# Fitting an antibody to a P-II nitrogen regulator

A tyrosine at the end of a helix, flanked by a lysine and a glycine, is the landmark of this site on the target, a P-II family nitrogen regulator from Eubacteriales. The binder is an antibody Fv with a heavy chain (HC) and a light chain (LC). Every structure and every effect on binding here is a computer prediction, not a measurement.

Target: MELSRIEIITNNSKIEALKNAMGKYGITGMTVSQVLGCGVQFGTQEYEVEQKKEPTLLPKDLVMLVLPTKDVPAFLKFVQEELYTGHIGDGKIFVSAVTNAIRVRTGEDGLDALCQN

Starting design: VH: EVQLQESGPSLVKPSQTLSLTCSVTGDPDRVYGWSWIRKFPGNKLEYMGYINVRGSTYYHPSLKSRISITRDTSKNQHYLQLSSVTTEDTATYYCANGFLYYWGEGTLVTVSA VL: DIVLTQSPATLSVTPGDSVSLSCRASQSVSINLHWYQQKSHESPRLLIKYADTLESGIPSRFSGSGSGTDFTLSINSVETEDFGMYFCQQSQSNPDTFGGGTKLEIK

Computed backbone of the complex, before any changes:
């Protein structure tokens, strides 16, 4: 079973709604990290970047989870719909291959490491 | 475009089980999870419960002893069963996705002797 | 259960008026508050999700604001097609709950 890691970078203001929606969707395992980031707009929120400024880092949340690769297309549609506002700062989603996952307590690997006990 | 459609009996006798089917057509990939909602006479809406993409369910506490929500993902259908109905269960029943973005047309179910 | 109280229960207006509908939650729902319109003989239609995000295809005369316990749906320049019922719904805590509704009717 192929696995994919999904990383979602979004504004701190959207994290509570996203966490709530993830639970109702059926996601039970995710990790949230607080990070600083900037984008094409040099980290400025909702504003045109017409000035010659150095990049500004803004608070963001990084959400990480691992899913079977077959489930990723539907999940991405869900997250995109939940995060969409039409403004700069709606976030980004990165998908990468995962060669294996291991549950430390039991030694289960692959998809079995991701299942609920 | 996503379309949800309820089907089932419009008249059920007291003490029987109400069984409804929700069918999803158009773009079923955009329906994430499955909910049932009902609207009583007088415009009161009640969220009955859901089944999510992993098959886990949540039921309104007042209904928990009588409700079952199940699904058949191969048919793009989900089902409501409500047992031991009374006249107080008379309502318009809607199916919706788990986030209530897409709703069916609703079906009126009357419980009477 | 989180109780959502909508006011006023009925709002009578002339087309062209601007109106605001209130939804108050019995405890904080953060931004997990959504607004629906339901016209006679139709299913509910989502207008606003997460307090202030306008759903695709909904006219820009609709807007939402608030967080926590106090939320407002605003309609700038009501049109004749806007008359009907409006409900708020919270998704913060199970069970999801709905407000009692505000009927928007022609004066």
């Amino acid at each position: 079973m192929e696995l994919s890691r999904i990383e979602i970078i979004t504004n701190n203001s959207k994290i509570e709604a996203l966490k709530n929606a993830m639970g109702k969707y059926g996601i039970t395992g995710m990790t949230v990290s607080q990070v600083l980031g900037c984008g094409v707009q040099f980290g400025t929120q909702e504003y045109e970047v017409e000035q010659k400024k150095e990049p500004t880092l803004l608070p963001k949340d990084l959400v990480m989870l691992v899913l079977p690769t077959k489930d990723v297309p539907a999940f991405l549609k869900f997250v995109q719909e939940e995060l969409y506002t039409g403004h700069i700062g709606d976030g980004k989603i990165f998908v990468s291959a995962v060669t294996n996952a291991i549950r430390v307590r039991t030694g289960e690997d692959g998809l079995d490491a991701l299942c609920q006990n | 475009e996503v379309q949800l459609q309820e089907s089932g009996p419009s008249l059920v006798k007291p003490s029987q089980t109400l069984s409804l089917t929700c069918s999803v057509t158009g773009d079923p990939d955009r329906v994430y999870g499955w909910s049932w909602i009902r609207k009583f006479p007088g415009n009161k809406l009640e969220y009955m419960g859901y089944i999510n993409v992993r098959g886990s369910t949540y039921y309104h506490p007042s209904l928990k002893s009588r409700i079952s929500i199940t699904r058949d993902t191969s048919k793009n259908q989900h089902y409501l069963q409500l047992s031991s109905v009374t006249t107080e269960d008379t309502a318009t029943y809607y199916c919706a996705n788990g986030f209530l973005y897409y709703w069916g047309e609703g079906t009126l179910v009357t419980v009477s002797a | 259960d989180i109780v959502l109280t909508q006011s006023p229960a009925t709002l009578s207006v002339t087309p062209g008026d601007s109106v605001s509908l209130s939804c108050r939650a019995s405890q904080s729902v953060s931004i997990n508050l959504h607004w629906y319109q339901q016209k006679s003989h139709e299913s509910p239609r989502l207008l606003i999700k997460y307090a202030d995000t306008l759903e695709s295809g909904i006219p820009s005369r609709f807007s939402g604001s608030g967080s926590g316990t106090d939320f407002t749906l605003s309609i700038n320049s009501v049109e004749t097609e806007d008359f009907g019922m409006y409900f708020c719904q919270q998704s913060q805590s199970n069970p999801d709950t709905f407000g009692g509704g505000t009927k928007l009717e022609i004066k």

Numbering runs sequentially along each chain, and residues without HC or LC belong to the target. Each trial mutates the incumbent, the best design so far, and its mutations carry forward only if it improves on that design.

## Trial 1

Q: HC Asn52 rests against Tyr25 and Gly26, while LC Ser91 makes a backbone hydrogen bond to Asn20. What follows from HC Asn52 to Arg with LC Ser91 to Leu?

A: The pair is predicted to destabilize the complex greatly. No reliable arrangement emerges, though either larger side chain could crowd the interface.

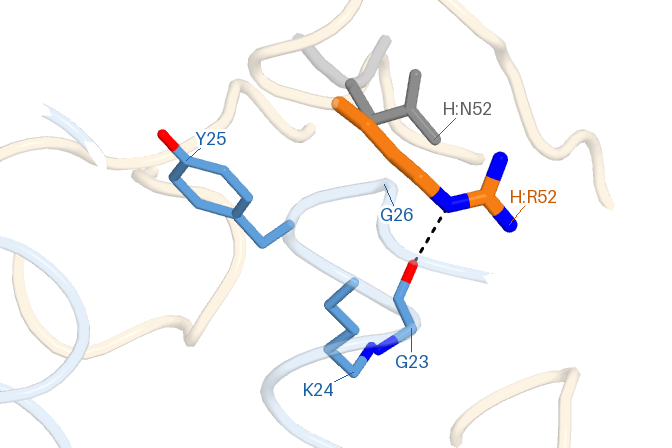
HC Asn52 to Arg, with the old side chain gray, the new one orange, and target residues including Tyr25 and Gly26 blue. Only one of the repeated predictions is pictured each time, with dashes for its possible hydrogen bonds; the discussion ignores those that don't recur across predictions.

## Trial 2

Q: HC Phe99, in CDR-H3, nestles among Ala21, Lys24, Tyr25 and Phe78; LC Thr53 grazes Lys14, Tyr84 and Thr85. What about HC Phe99 to Trp and LC Thr53 to Leu?

A: Destabilization is predicted. The new contacts are uncertain, but tryptophan may be too bulky for the space phenylalanine fills.

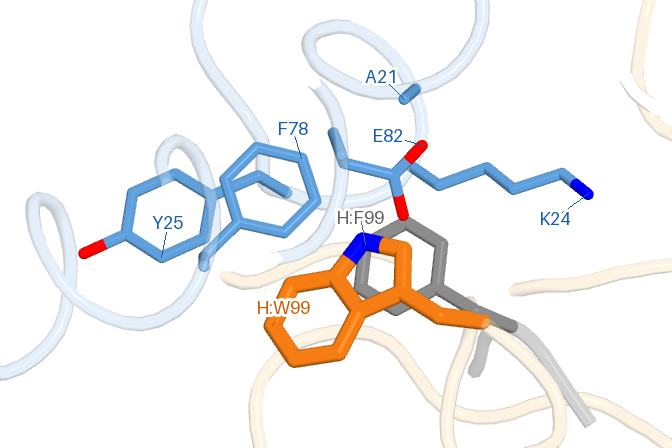
HC Phe99 to Trp, with Ala21, Lys24, Tyr25 and Phe78.

## Trial 3

Q: HC Asn52 meets Tyr25 and Gly26, and LC Asn32 brushes Glu16, Ala17 and Asn20. How do HC Asn52 to Trp and LC Asn32 to Ser fare?

A: They are predicted to destabilize the complex severely. The antibody cannot be placed reliably; perhaps a large ring does not fit this part of CDR-H2.

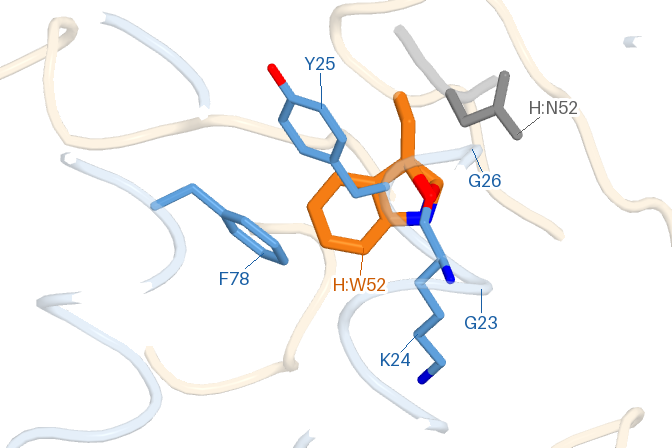
HC Asn52 to Trp, with Tyr25, Gly26 and Phe78.

## Trial 4

Q: HC Asn52 to Leu changes the same neighbor of Tyr25, and HC Tyr102 to Trp changes a residue that skims Glu81. What is their effect?

A: A less stable complex is predicted, with unresolved geometry. Leucine is close to asparagine in size, so shape or polarity may matter too.

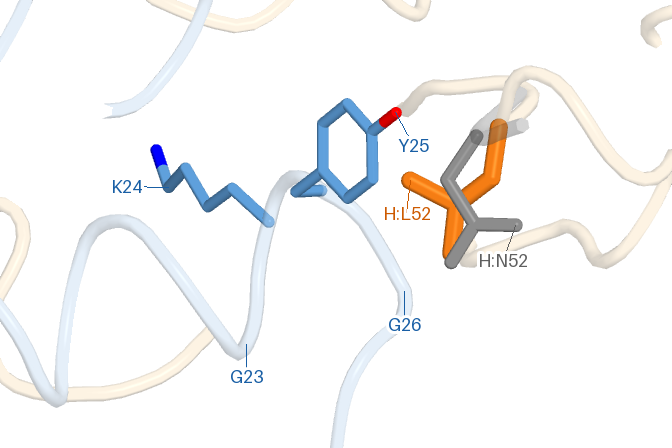
HC Asn52 to Leu, with Lys24, Tyr25 and Gly26.

## Trial 5

Q: HC Asp29 forms a salt bridge with Lys77, and LC Gln92 a backbone hydrogen bond to Asn20. What do HC Asp29 to Thr and LC Gln92 to Trp do?

A: Together they are predicted to destabilize the complex. Without a dependable structure, lost charge pairing and added bulk are both plausible causes.

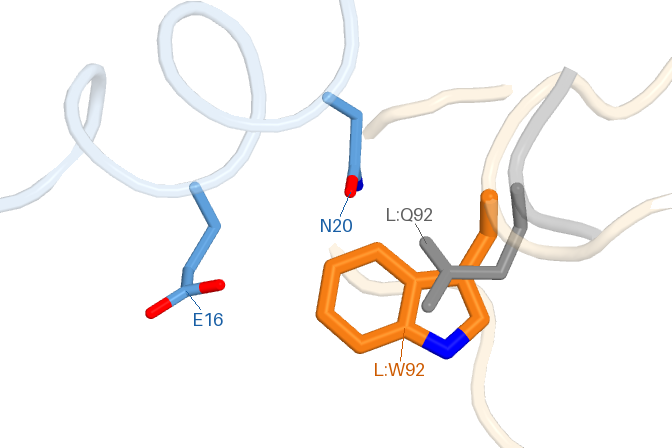
LC Gln92 to Trp, with Glu16 and Asn20.

## Trial 6

Q: HC Tyr50 leans on Lys24, while LC Asn32 lightly contacts Glu16, Ala17 and Asn20. What comes of HC Tyr50 to Pro plus LC Asn32 to Gly?

A: Predicted stability is about unchanged, and the incumbent stays. Neither new residue holds a consistent target contact, suggesting that the original contacts contribute little.

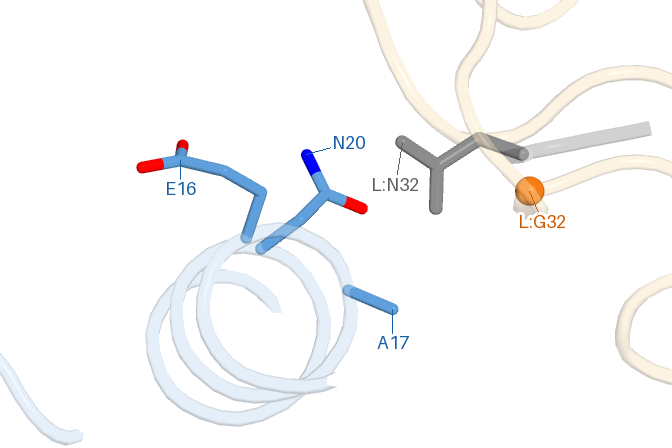
LC Asn32 to Gly, with Glu16, Ala17 and Asn20.

## Trial 7

Q: HC Tyr50 touches Lys24; LC Tyr50 lies against Ala17 and Glu82, hydrogen bonding to the latter. What happens with HC Tyr50 to Phe and LC Tyr50 to Asp?

A: The mutations are predicted to destabilize the complex. Placement is uncertain, but the aspartate gives up aromatic packing and may repel Glu82.

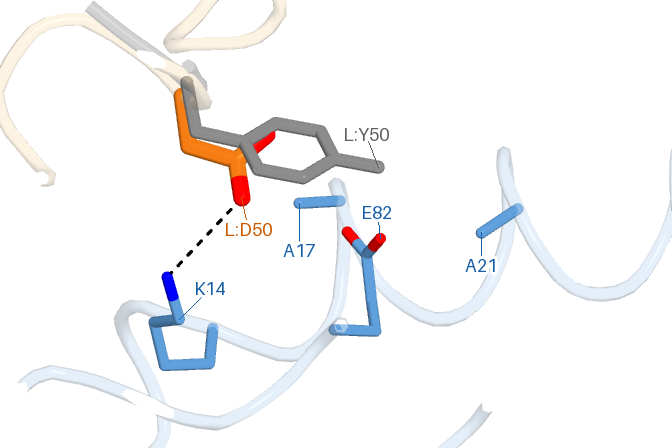
LC Tyr50 to Asp, with Ala17 and Glu82.

## Trial 8

Q: In CDR-H3, HC Gly98 just reaches Lys24, and HC Tyr101 touches and hydrogen bonds to Glu82. What about HC Gly98 to Glu with HC Tyr101 to Phe?

A: The predicted effect is neutral, so neither is kept. HC Glu98 makes a backbone hydrogen bond to Lys24, but HC Phe101 only grazes Glu82, and HC Arg30 loses its salt bridge to Glu81. Gains and losses may cancel.

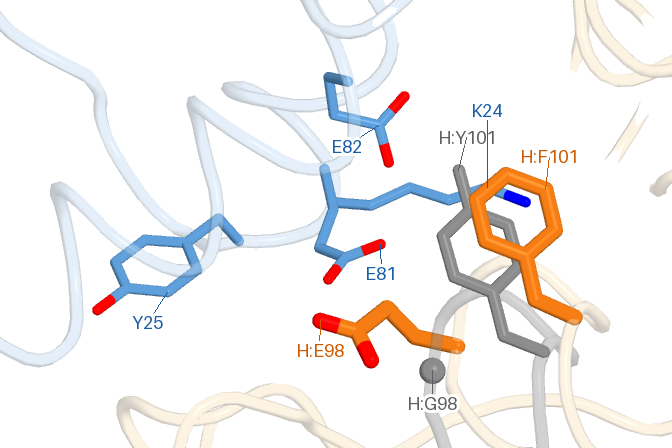
HC Tyr101 to Phe and HC Gly98 to Glu, with Lys24 and Glu82.

## Trial 9

Q: HC Asn52 and HC Val53 both contact Tyr25, the valine adding a backbone-to-backbone hydrogen bond. How do HC Asn52 to Val and HC Val53 to Lys fare?

A: The prediction is destabilization. No clear binding mode appears; the changes may disturb how CDR-H2 fits around Tyr25.

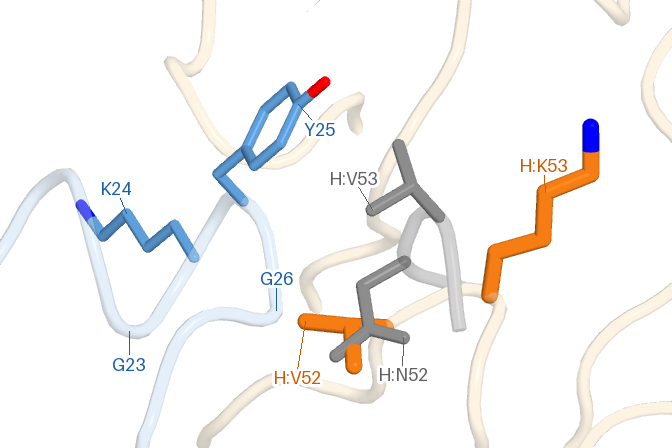
HC Asn52 to Val and HC Val53 to Lys, with Tyr25 and Gly26.

## Trial 10

Q: HC Tyr32, in CDR-H1, sits against Tyr25 and Phe78, and LC Asp96 forms a salt bridge with Lys24. What follows from HC Tyr32 to Arg and LC Asp96 to Lys?

A: They are predicted to destabilize the complex sharply. The geometry is unreliable, but repulsion from Lys24 and lost aromatic packing are both reasonable suspects.

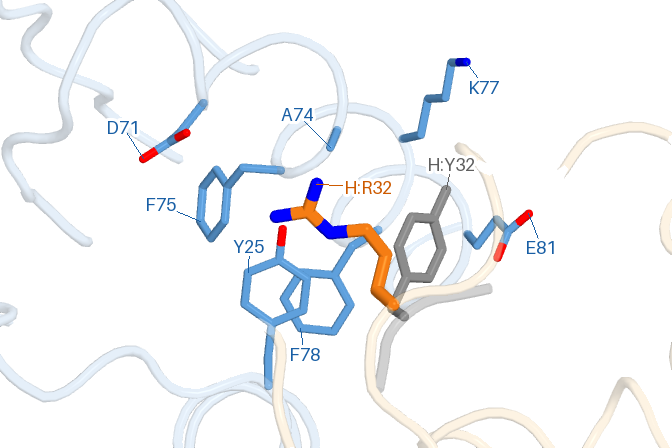
HC Tyr32 to Arg, laid onto the earlier design's pose, with Tyr25, Lys77 and Phe78.

## Trial 11

Q: HC Tyr101 and LC Tyr50 both hydrogen bond to Glu82, and LC Tyr50 also touches Ala17. What do HC Tyr101 to Arg and LC Tyr50 to Trp bring?

A: Predicted stability holds level, leaving the incumbent in place. HC Arg101 forms a salt bridge with Glu82, and LC Trp50 covers Ala17, Glu82, Leu83 and Thr85. Possibly offsetting this, HC Tyr32 leaves Tyr25 and Phe78, and HC Arg30 loses its bridge to Glu81.

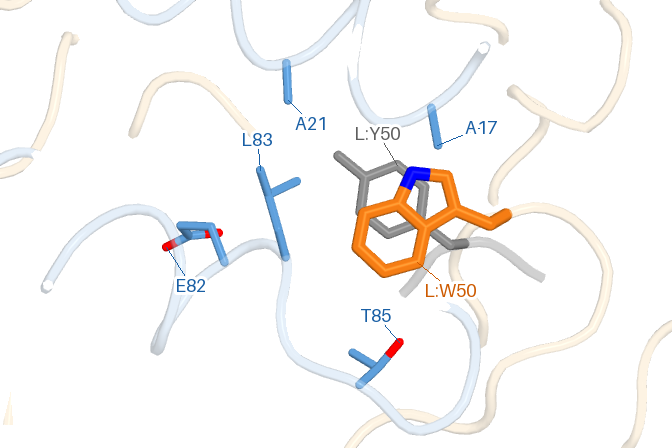
LC Tyr50 to Trp, with Ala17, Glu82, Leu83 and Thr85.

## Trial 12

Q: HC Tyr32 contacts Tyr25 and Phe78, and HC Tyr50 contacts Lys24. What results from HC Tyr32 to Leu with HC Tyr50 to Arg?

A: A large destabilization is predicted, with no trustworthy structure. Leucine may replace the ring poorly, or arginine may repel Lys24.

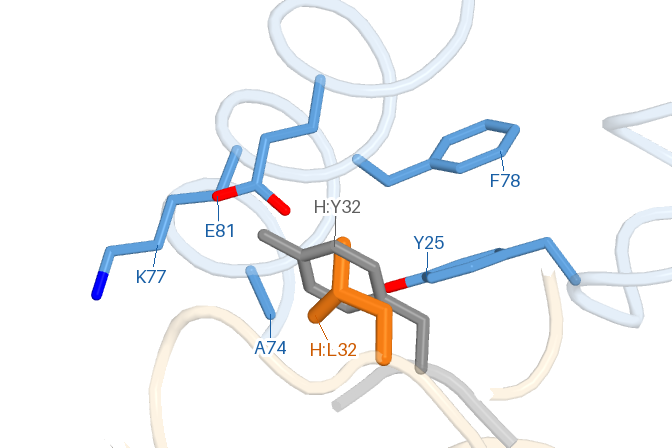
HC Tyr32 to Leu, with Tyr25 and Phe78.

## Trial 13

Q: HC Arg54 touches Gly26 and hydrogen bonds to its backbone, while LC Asp96 pairs with Lys24. What about HC Arg54 to Ile and LC Asp96 to Gln?

A: This pair is predicted to destabilize the complex. Its contacts are unresolved, but neutral glutamine cannot form the salt bridge, which may contribute.

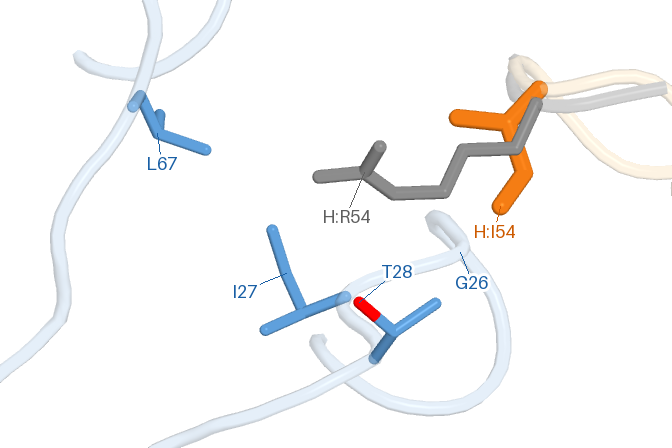
HC Arg54 to Ile, with Gly26 and Ile27.

## Trial 14

Q: HC Arg54 hydrogen bonds to the Gly26 backbone, and HC Tyr101 to Glu82. What happens with HC Arg54 to Phe and HC Tyr101 to Arg?

A: They are predicted to stabilize the complex, and both enter the new incumbent. HC Phe54 lies across Tyr25, Gly26 and Ile27, while HC Arg101 forms a salt bridge with Glu82. Broader packing and charge pairing may both help, and unlike in trial 11, HC Tyr32 and HC Arg30 keep their partners.

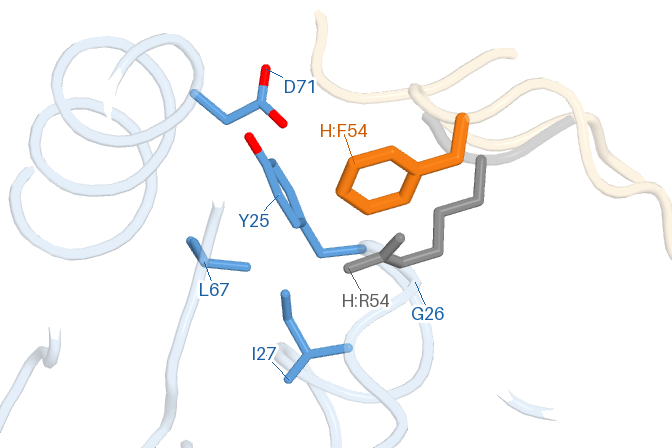
HC Arg54 to Phe, with Tyr25, Gly26 and Ile27.

## Trial 15

Q: HC Val53 rests on Tyr25, and HC Phe54 spans Tyr25 through Ile27. How do HC Val53 to Thr and HC Phe54 to Arg fare?

A: Destabilization is predicted, so the incumbent stays. The antibody shifts: HC Thr53 hydrogen bonds to the Tyr25 backbone, but HC Arg54 packs only against Gly26, HC Tyr32 leaves Tyr25, and HC Arg30 leaves Glu81. These losses seem to outweigh the new bonds.

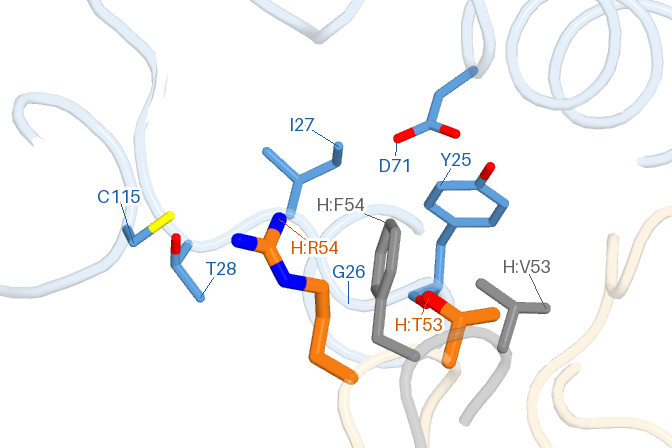
HC Phe54 to Arg and HC Val53 to Thr, with Tyr25, Gly26 and Ile27.

## Trial 16

Q: HC Phe54 covers Tyr25, Gly26 and Ile27, and LC Asp96, in CDR-L3, pairs with Lys24. What comes of HC Phe54 to Tyr with LC Asp96 to Glu?

A: The pair is predicted to stabilize the complex and is kept. HC Tyr54 contacts Tyr25 and Gly26, and LC Glu96 retains the salt bridge. The contacts do not explain the gain, though glutamate's longer reach might help.

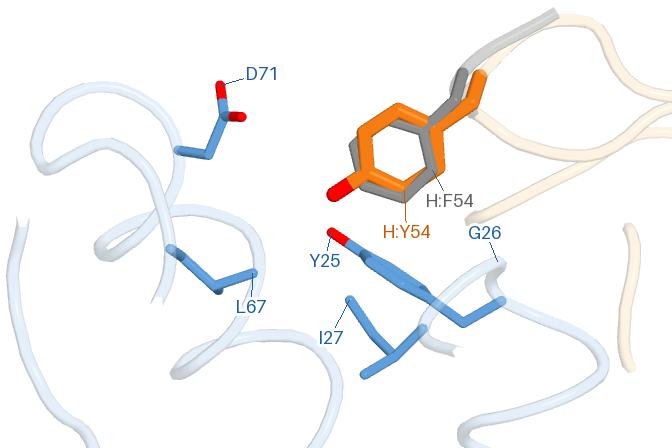
HC Phe54 to Tyr, with Tyr25, Gly26 and Ile27.

## What this target wants

The best design comes from trial 16: VH: EVQLQESGPSLVKPSQTLSLTCSVTGDPDRVYGWSWIRKFPGNKLEYMGYINVYGSTYYHPSLKSRISITRDTSKNQHYLQLSSVTTEDTATYYCANGFLRYWGEGTLVTVSA VL: DIVLTQSPATLSVTPGDSVSLSCRASQSVSINLHWYQQKSHESPRLLIKYADTLESGIPSRFSGSGSGTDFTLSINSVETEDFGMYFCQQSQSNPETFGGGTKLEIK

Its three mutations, HC Arg54 to Tyr, HC Tyr101 to Arg and LC Asp96 to Glu, are together predicted to stabilize the complex greatly relative to the start. Confidence in the modelled interface is moderate.

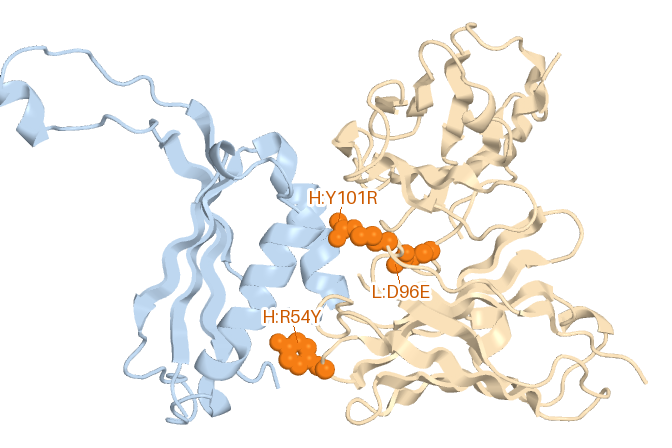
The final complex, with the target pale blue, the binder pale orange, and side chains that differ from the start as orange spheres.

Because mutations come in pairs, lessons about single positions are inferences. The predictions favor aromatic rings around Tyr25: HC Tyr32 and HC Phe99, which also reach Phe78, and HC Tyr54, which also covers Gly26. Compact HC Asn52 and HC Val53 complete this cluster.

Around it, they favor complementary charges: LC Glu96 for Lys24, HC Arg30 for Glu81, and HC Arg101 for Glu82. LC Tyr50 adds a ring against Ala17 and Leu83, and LC Ser91 hydrogen bonds to Asn20.

The predictions argue against replacing HC Asn52, enlarging HC Phe99, removing the ring of HC Tyr32, putting an acid in place of LC Tyr50, or leaving Lys24 without its acidic partner.